The target is a DUF1579 domain-containing protein from Leptospira: MGKEKFETSKREGIHKEFESFVGNWKGVNQMMFKEGEVTDESPISGSIKLVLGGRFLLHEYKGSYAGESLEGIAIYGYHIDRKRYESAWIESFGMGSGILFSQGESGVPDFSFTGHYGGETPETKWGWKTHLEKDGENKLIIFSQNLRPTGEKAGGVRILYDRVS

The starting design is an 84-residue minibinder: MDLVERIVDEVFEKTKLKFEKEKEIREALLEFLYENENASPDQIKSAFTHFLEYLKKNFPDEDEEDIEELFNAFFFLVFLYRIR

Here is the predicted structure of the unmutated complex.
Amino acid sequence: MGKEKFETSKREGIHKEFESFVGNWKGVNQMMFKEGEVTDESPISGSIKLVLGGRFLLHEYKGSYAGESLEGIAIYGYHIDRKRYESAWIESFGMGSGILFSQGESGVPDFSFTGHYGGETPETKWGWKTHLEKDGENKLIIFSQNLRPTGEKAGGVRILYDRVS
Amino acid sequence: MDLVERIVDEVFEKTKLKFEKEKEIREALLEFLYENENASPDQIKSAFTHFLEYLKKNFPDEDEEDIEELFNAFFFLVFLYRIR
């Protein structure tokens, strides 16, 4: 049922566009505690690969902050029938032993998705919205925005990648 | 140095913010960390839900954007150092 739709997407659709993210990447991880102001910048490197026949991107990375090692693994996908990006993310920084599942809005063209964490009720959960954006063939921006339960921006983290290979 | 004190020191080092009531603000951050010393990651995230408004209410003569930046830094640095 989905095989023909996936092959079409791989040939000429969103899954074809995934190919442009593949590579070995090196750059900086920026922290912003106020919009528009970078208050910390640390080295980061990672790889992005196509897996499961091109259905998903696998992003593995290692960075640092103030001499402390940080690492993570993310899977990015596009759900064809629901017309949304999705992700699962594990990392050694803020999630502890949890997995952050995130999804975009249906029909939105941006490579973006939001997960929710913490809080005792849905109204007190925080948001973590991530956006991937290519800047030519050799530059990739991955920006994550922390969101208060009210939806207000509460700082963020931005990876500025340059392709190594 | 105690981890709690290191976190608070780094908040001020990274933001470079100046406050009229800096001592009292430092004490509020320290007290938050001590009250949540044994909190799980979910518990401390819940505690943060109300802490920004507490700071705004208790330090109304301080620049609101500076309080928000301080809080955002505090939030991220707590996760960086405590929840690994």

The site spans strands and loops of the target. Its aromatic residues, including Phe33, Tyr65, Phe93, Tyr117, Trp126 and Trp128, meet the binder's fourth helix. The binder's third helix lies along the target's stretch from Gly118 to Thr124, while its first helix reaches the target's Asp40 and Tyr65. All structures and changes in binding described here are computed, not measured.

## Variant 1: E10K and E69D

Binder Glu10, in helix 1, hydrogen-bonds to target Tyr65. Binder Glu69, in helix 4, rests against the target's Phe33 and Lys34, near the like-charged Glu37.

Predicted affinity is far lower than for the starting design, which remains the working design. No reliable bound arrangement emerges, so neither replacement can be singled out.

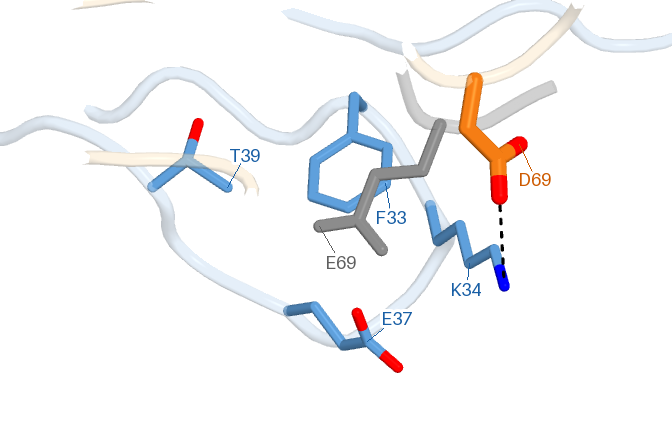
E69D beside target Phe33, Lys34 and Glu37, with the old side chain gray, the new one orange and target residues blue. Only one of the repeated predictions is pictured each time, with dashes for its possible hydrogen bonds; some don't hold up in repeat predictions, and the text doesn't count them.

## Variant 2: L52H and F79I

Binder Leu52, in helix 3, touches target Arg148, and binder Phe79, in helix 4, lies against target Gly94.

Modelled affinity is roughly maintained, and the working design stays as it is. Both new side chains keep the old partners, suggesting some tolerance at these positions. Elsewhere, the binder gains contacts with target Arg148 and loses packing against target Thr124.

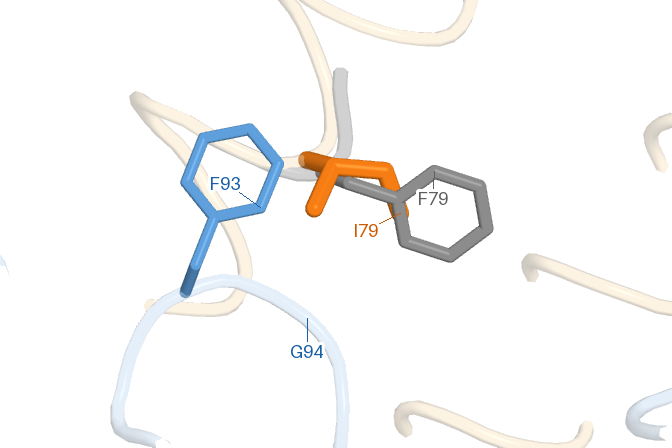
F79I beside target Phe93 and Gly94.

## Variant 3: K14E and A73M

Binder Lys14, in helix 1, forms a salt bridge with target Asp40. Binder Ala73, in helix 4, sits against target Phe33.

The predicted binding verdict is strongly unfavorable, and the pair is dropped. The binder cannot be placed with confidence. Glutamate may repel Asp40, methionine may crowd Phe33, or both.

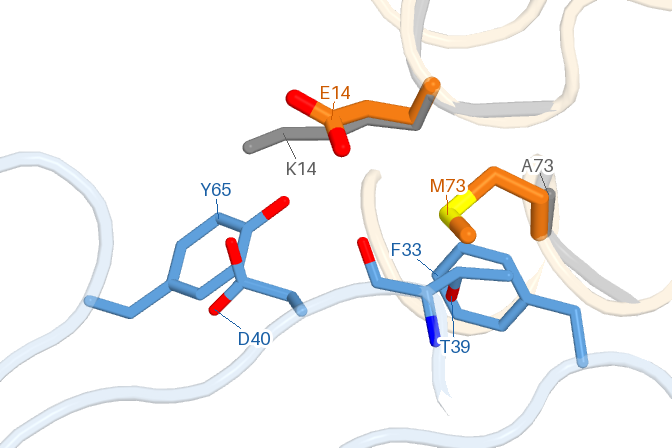
K14E and A73M laid onto the earlier design's pose, near target Phe33, Asp40 and Tyr65.

## Variant 4: E65I, N72L and R84M

The binder's Glu65 and terminal Arg84 form salt bridges with target Lys34 and Glu68, respectively. Binder Asn72, in helix 4, touches target Phe33 and Ala154 and hydrogen-bonds to the Phe33 backbone and target Arg148.

Expected affinity is far lower, with no dependable complex, and the working design stands. Hydrophobic side chains cannot make those polar links, which plausibly explains the loss.

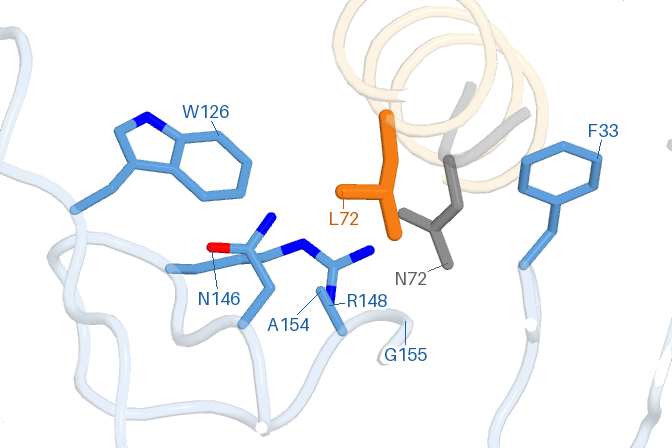
N72L among target Phe33, Arg148 and Ala154.

## Variant 5: A73M and L80V

Along helix 4, binder Ala73 touches target Phe33, while binder Leu80 nestles against target Tyr65 and Phe93.

Computed affinity decreases sharply, no convincing pose appears, and neither replacement is kept. A73M has now featured in both this loss and variant 3, but never alone. The shorter valine could also fall short of its aromatic partners.

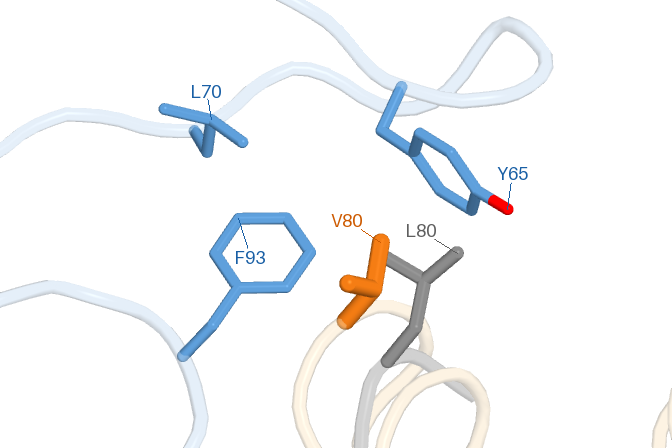
L80V beside target Tyr65, Leu70 and Phe93.

## Variant 6: T49V and R84N

Binder Thr49, in helix 3, contacts target Thr124. Binder Arg84 pairs with target Glu68.

The predicted binding verdict is favorable, and both replacements enter the working design. Val49 keeps Thr124 and adds target Trp126 and Pro149, while Asn84 has no stable partner. The binder's Asp42 and Gln43 also settle against the target loop from Gly118 to Glu120. Trading threonine's hydroxyl for a methyl probably suits the nonpolar rings, although its effect is not isolated.

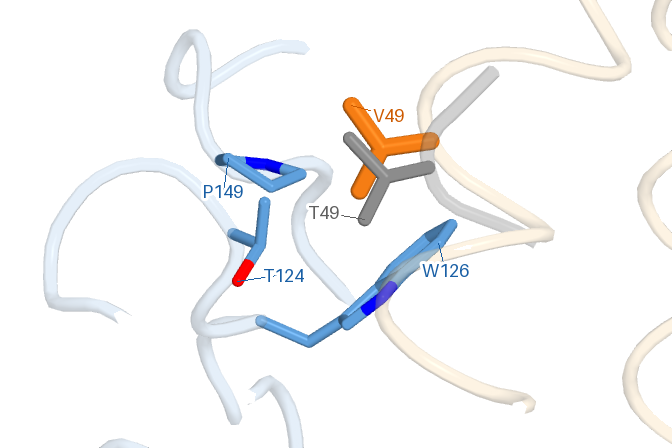
T49V with target Thr124, Trp126 and Pro149.

## Variant 7: K45M and N72K

Binder Lys45, in helix 3, lies along target Tyr117 and Gly118, and its backbone hydrogen-bonds to target Trp126. Binder Asn72 touches target Phe33 and Ala154 and bonds to the Phe33 backbone.

Modelled affinity is far lower, and the variant is set aside without a trustworthy pose. Lysine may be too long for asparagine's niche, and its charge may repel nearby target Arg148, though K45M could contribute.

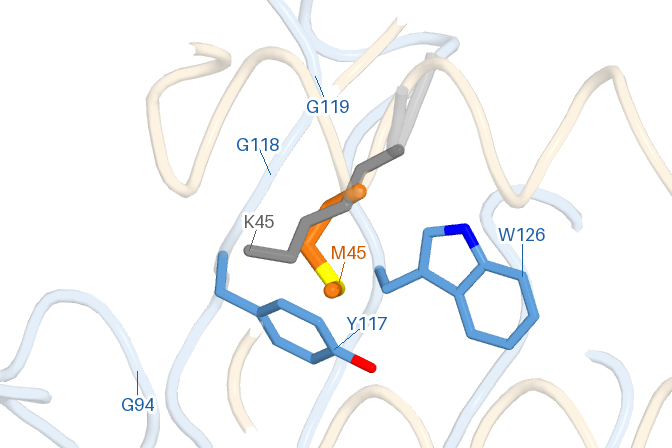
K45M near target Tyr117, Gly118 and Trp126.

## Variant 8: F76W and F79Y

Binder Phe76, in helix 4, fits against target Phe33, Trp128, Asn146 and Gly155. Binder Phe79 only grazes target Phe93 and Gly94.

Predicted affinity is about maintained, so the working design is unchanged. Trp76 retains most of the packing and hydrogen-bonds to the backbone of target Ala154. Tyr79 bonds to target Glu91 and touches target Gly94 and Met95. The new hydrogen bonds may only repay the cost of removing water from polar groups.

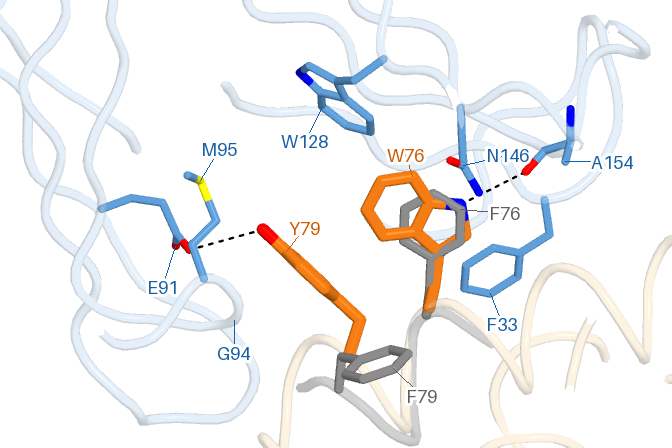
F76W and F79Y among target Phe33, Glu91, Met95, Trp128 and Ala154.

## Variant 9: N72S, A73V and L77N

The binder's Asn72 and Ala73 both touch target Phe33, with Asn72 bonding to its backbone. A helical turn further along, binder Leu77 leans on target Tyr65.

The computed binding verdict is strongly unfavorable, the pose is uncertain, and nothing carries forward. Serine may not reach the backbone, valine may crowd Phe33, and asparagine gives up a hydrophobic contact.

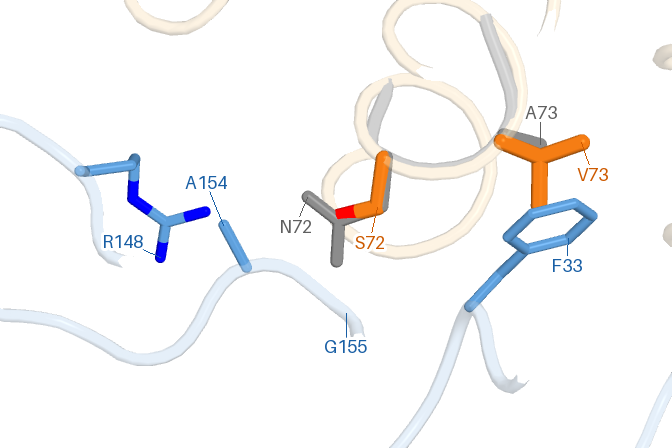
N72S and A73V laid onto the earlier design's pose, near target Phe33, Arg148 and Ala154.

## Variant 10: S46L and L80W

Binder Ser46, in helix 3, hydrogen-bonds to the target's Glu120 backbone and to its Thr124. Binder Leu80 contacts target Tyr65 and Phe93.

Expected affinity is far lower, and the pair is discarded. Leu46 still touches Thr124 but makes neither hydrogen bond, and binder Asp42 and Gln43 lose contacts with that loop. Trp80 keeps its aromatic partners and adds target Glu68. A loosened hold on the loop is a likely cause, though tryptophan's bulk may also matter.

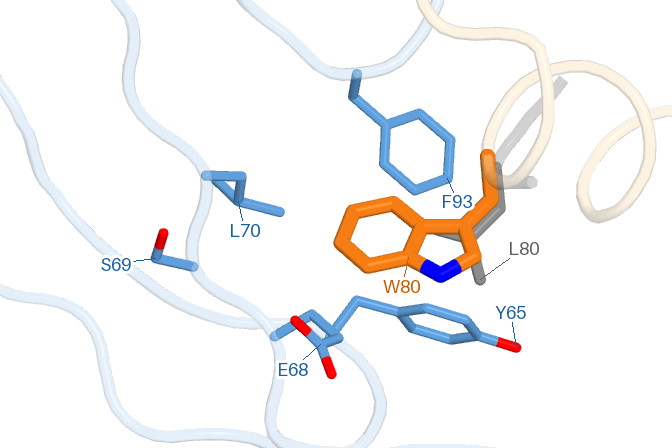
L80W beside target Tyr65, Glu68 and Phe93.

## Variant 11: S46T and E68D

Binder Ser46 bonds to target Glu120 and Thr124, while the binder's own Glu68, in helix 4, only brushes target Arg148.

Predicted affinity increases, and this becomes the working design. Thr46 preserves both hydrogen bonds and adds packing against Glu120. Asp68 forms a salt bridge with Arg148, although binder Lys56 now brings a like charge nearby. The gain may come from adding a methyl while keeping the hydroxyl, from the salt bridge, or from both.

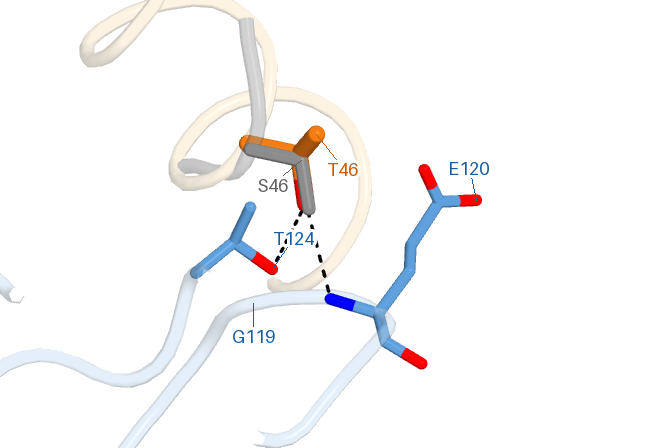
S46T with target Gly119, Glu120 and Thr124.

## Variant 12: V11A, K45T and L80R

Binder Val11, in helix 1, makes no lasting target contact. Binder Lys45 rests on target Tyr117 and Gly118, and binder Leu80 on target Tyr65 and Phe93.

The modelled binding verdict is strongly favorable, and all three replacements are kept. Ala11 still lacks a steady partner. Thr45 gives up Tyr117, keeps Gly118 and its own backbone bond to target Trp126, and hydrogen-bonds to the backbone of target Gly119.

Arg80 retains the aromatic packing, forms a salt bridge with target Glu68 and bonds to the backbone of target Ser92 and Phe93, which binder Asn84 now engages too. Arginine seems well suited, with a hydrocarbon stem for packing and a charged tip for polar partners, but the credit cannot be divided among the replacements.

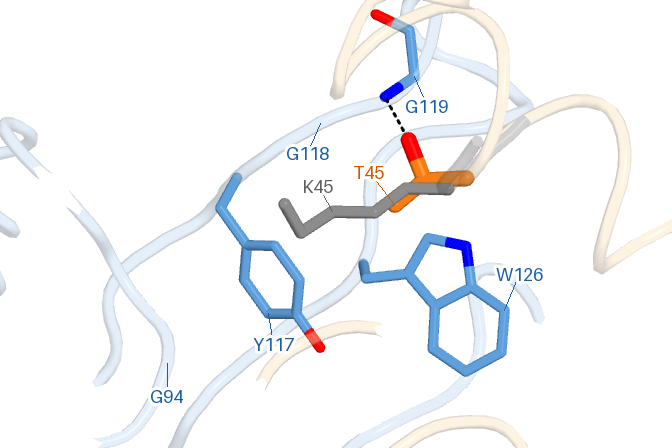
K45T near target Tyr117, Gly118, Gly119 and Trp126.

## Variant 13: F76H and L77F

Binder Phe76 now contacts target Met31, Phe33, Trp128, Asn146 and Gly155. Binder Leu77 touches target Tyr65.

Computed affinity is lower, and the working design holds. His76 touches target Met31, Phe33 and Phe93 but loses the rest, while Phe77 reaches both Phe33 and Tyr65. Binder Glu10 and Arg80 lose hydrogen bonds. The smaller, more polar histidine probably fills its pocket less well, and Phe77 may displace its neighbors.

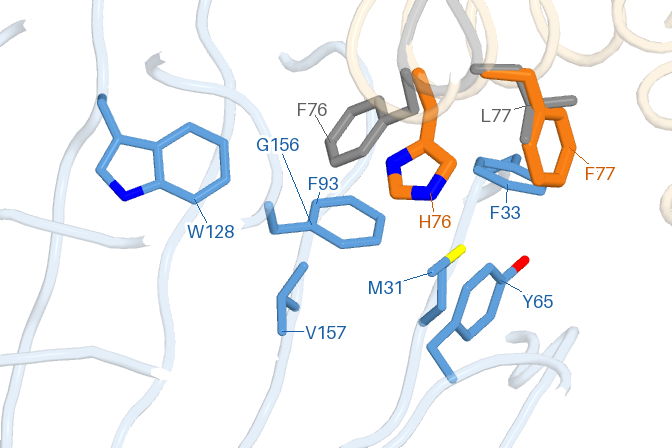
F76H and L77F among target Met31, Phe33, Tyr65, Phe93 and Trp128.

## Variant 14: K14R, F76A and L77V

Binder Lys14 pairs with target Asp40 and, like binder Leu77, touches target Tyr65. Binder Phe76 occupies the pocket by target Phe33 and Trp128.

Predicted affinity decreases steeply, leaving no credible pose, and the variant is dropped. Arginine preserves the charge, so lost hydrophobic bulk, especially the ring at 76, seems the likelier cause.

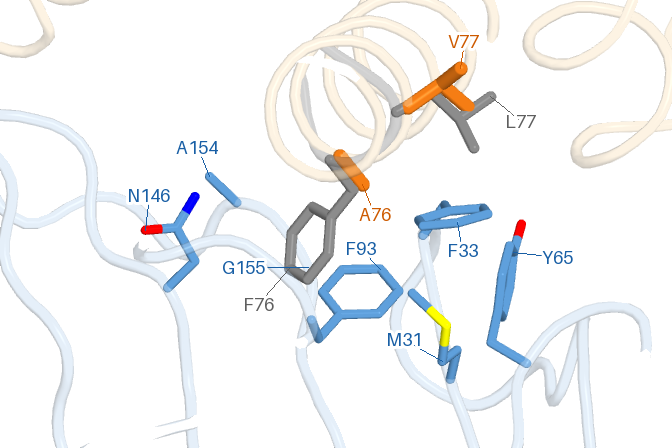
F76A and L77V laid onto the earlier design's pose, near target Met31, Phe33 and Tyr65.

## Variant 15: F71A and N84R

Binder Phe71, in helix 4, presses against target Trp126. Binder Asn84 hydrogen-bonds to the target backbone at Ser92, Phe93, Gly94 and Gly96.

The expected binding verdict is unfavorable, and neither replacement is kept. Ala71 loses Trp126, Arg84 trades the backbone bonds for a salt bridge with target Glu68, and binder Arg80 loses its bond to Ser92. Both the missing ring and the disrupted polar network could contribute.

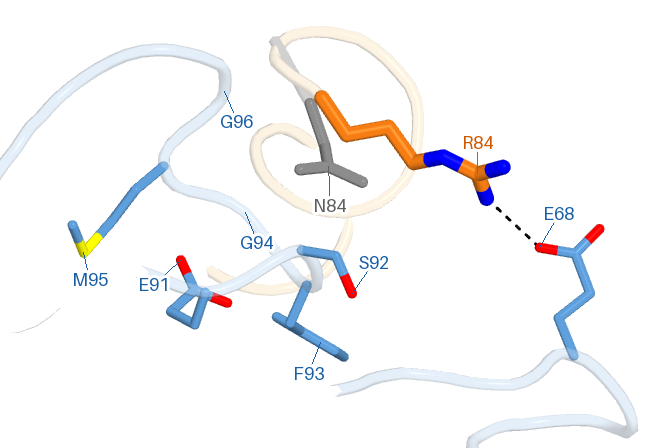
N84R beside target Glu68 and the stretch from Glu91 to Gly96.

## The final design

The best design overall is variant 12, predicted to bind far better than the start, with a confidently modelled interface: MDLVERIVDEAFEKTKLKFEKEKEIREALLEFLYENENASPDQITTAFVHFLEYLKKNFPDEDEEDIDELFNAFFFLVFRYRIN

It carries V11A, K45T, S46T, T49V, E68D, L80R and R84N.

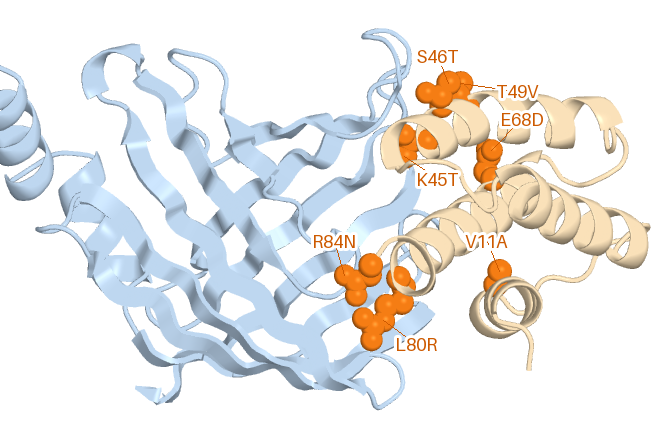
The final complex, with the target pale blue, the binder pale orange and side chains that differ from the start as orange spheres.

## What this target wants

The predictions favor a hydrophobic face on binder helix 4: phenylalanines at 71 and 75, a large aromatic at 76, a small residue at 73 and leucine at 77. Around it, they favor side chains that hydrogen-bond to the target's backbone, namely the binder's Thr45, Thr46, Asn72, Arg80 and Asn84. A compact nonpolar residue appears to suit position 49, while 52 and 79 seem more tolerant. Binder Lys14, Glu65, Asp68 and Arg80 complement target Asp40, Lys34, Arg148 and Glu68, respectively.

Because the replacements come in groups, rules for single positions remain inferences. Still, the predictions argue against replacing binder Asn72, enlarging Ala73, shrinking Phe71 or Phe76, removing the hydroxyl at 46, or reversing the charges at 10 and 14.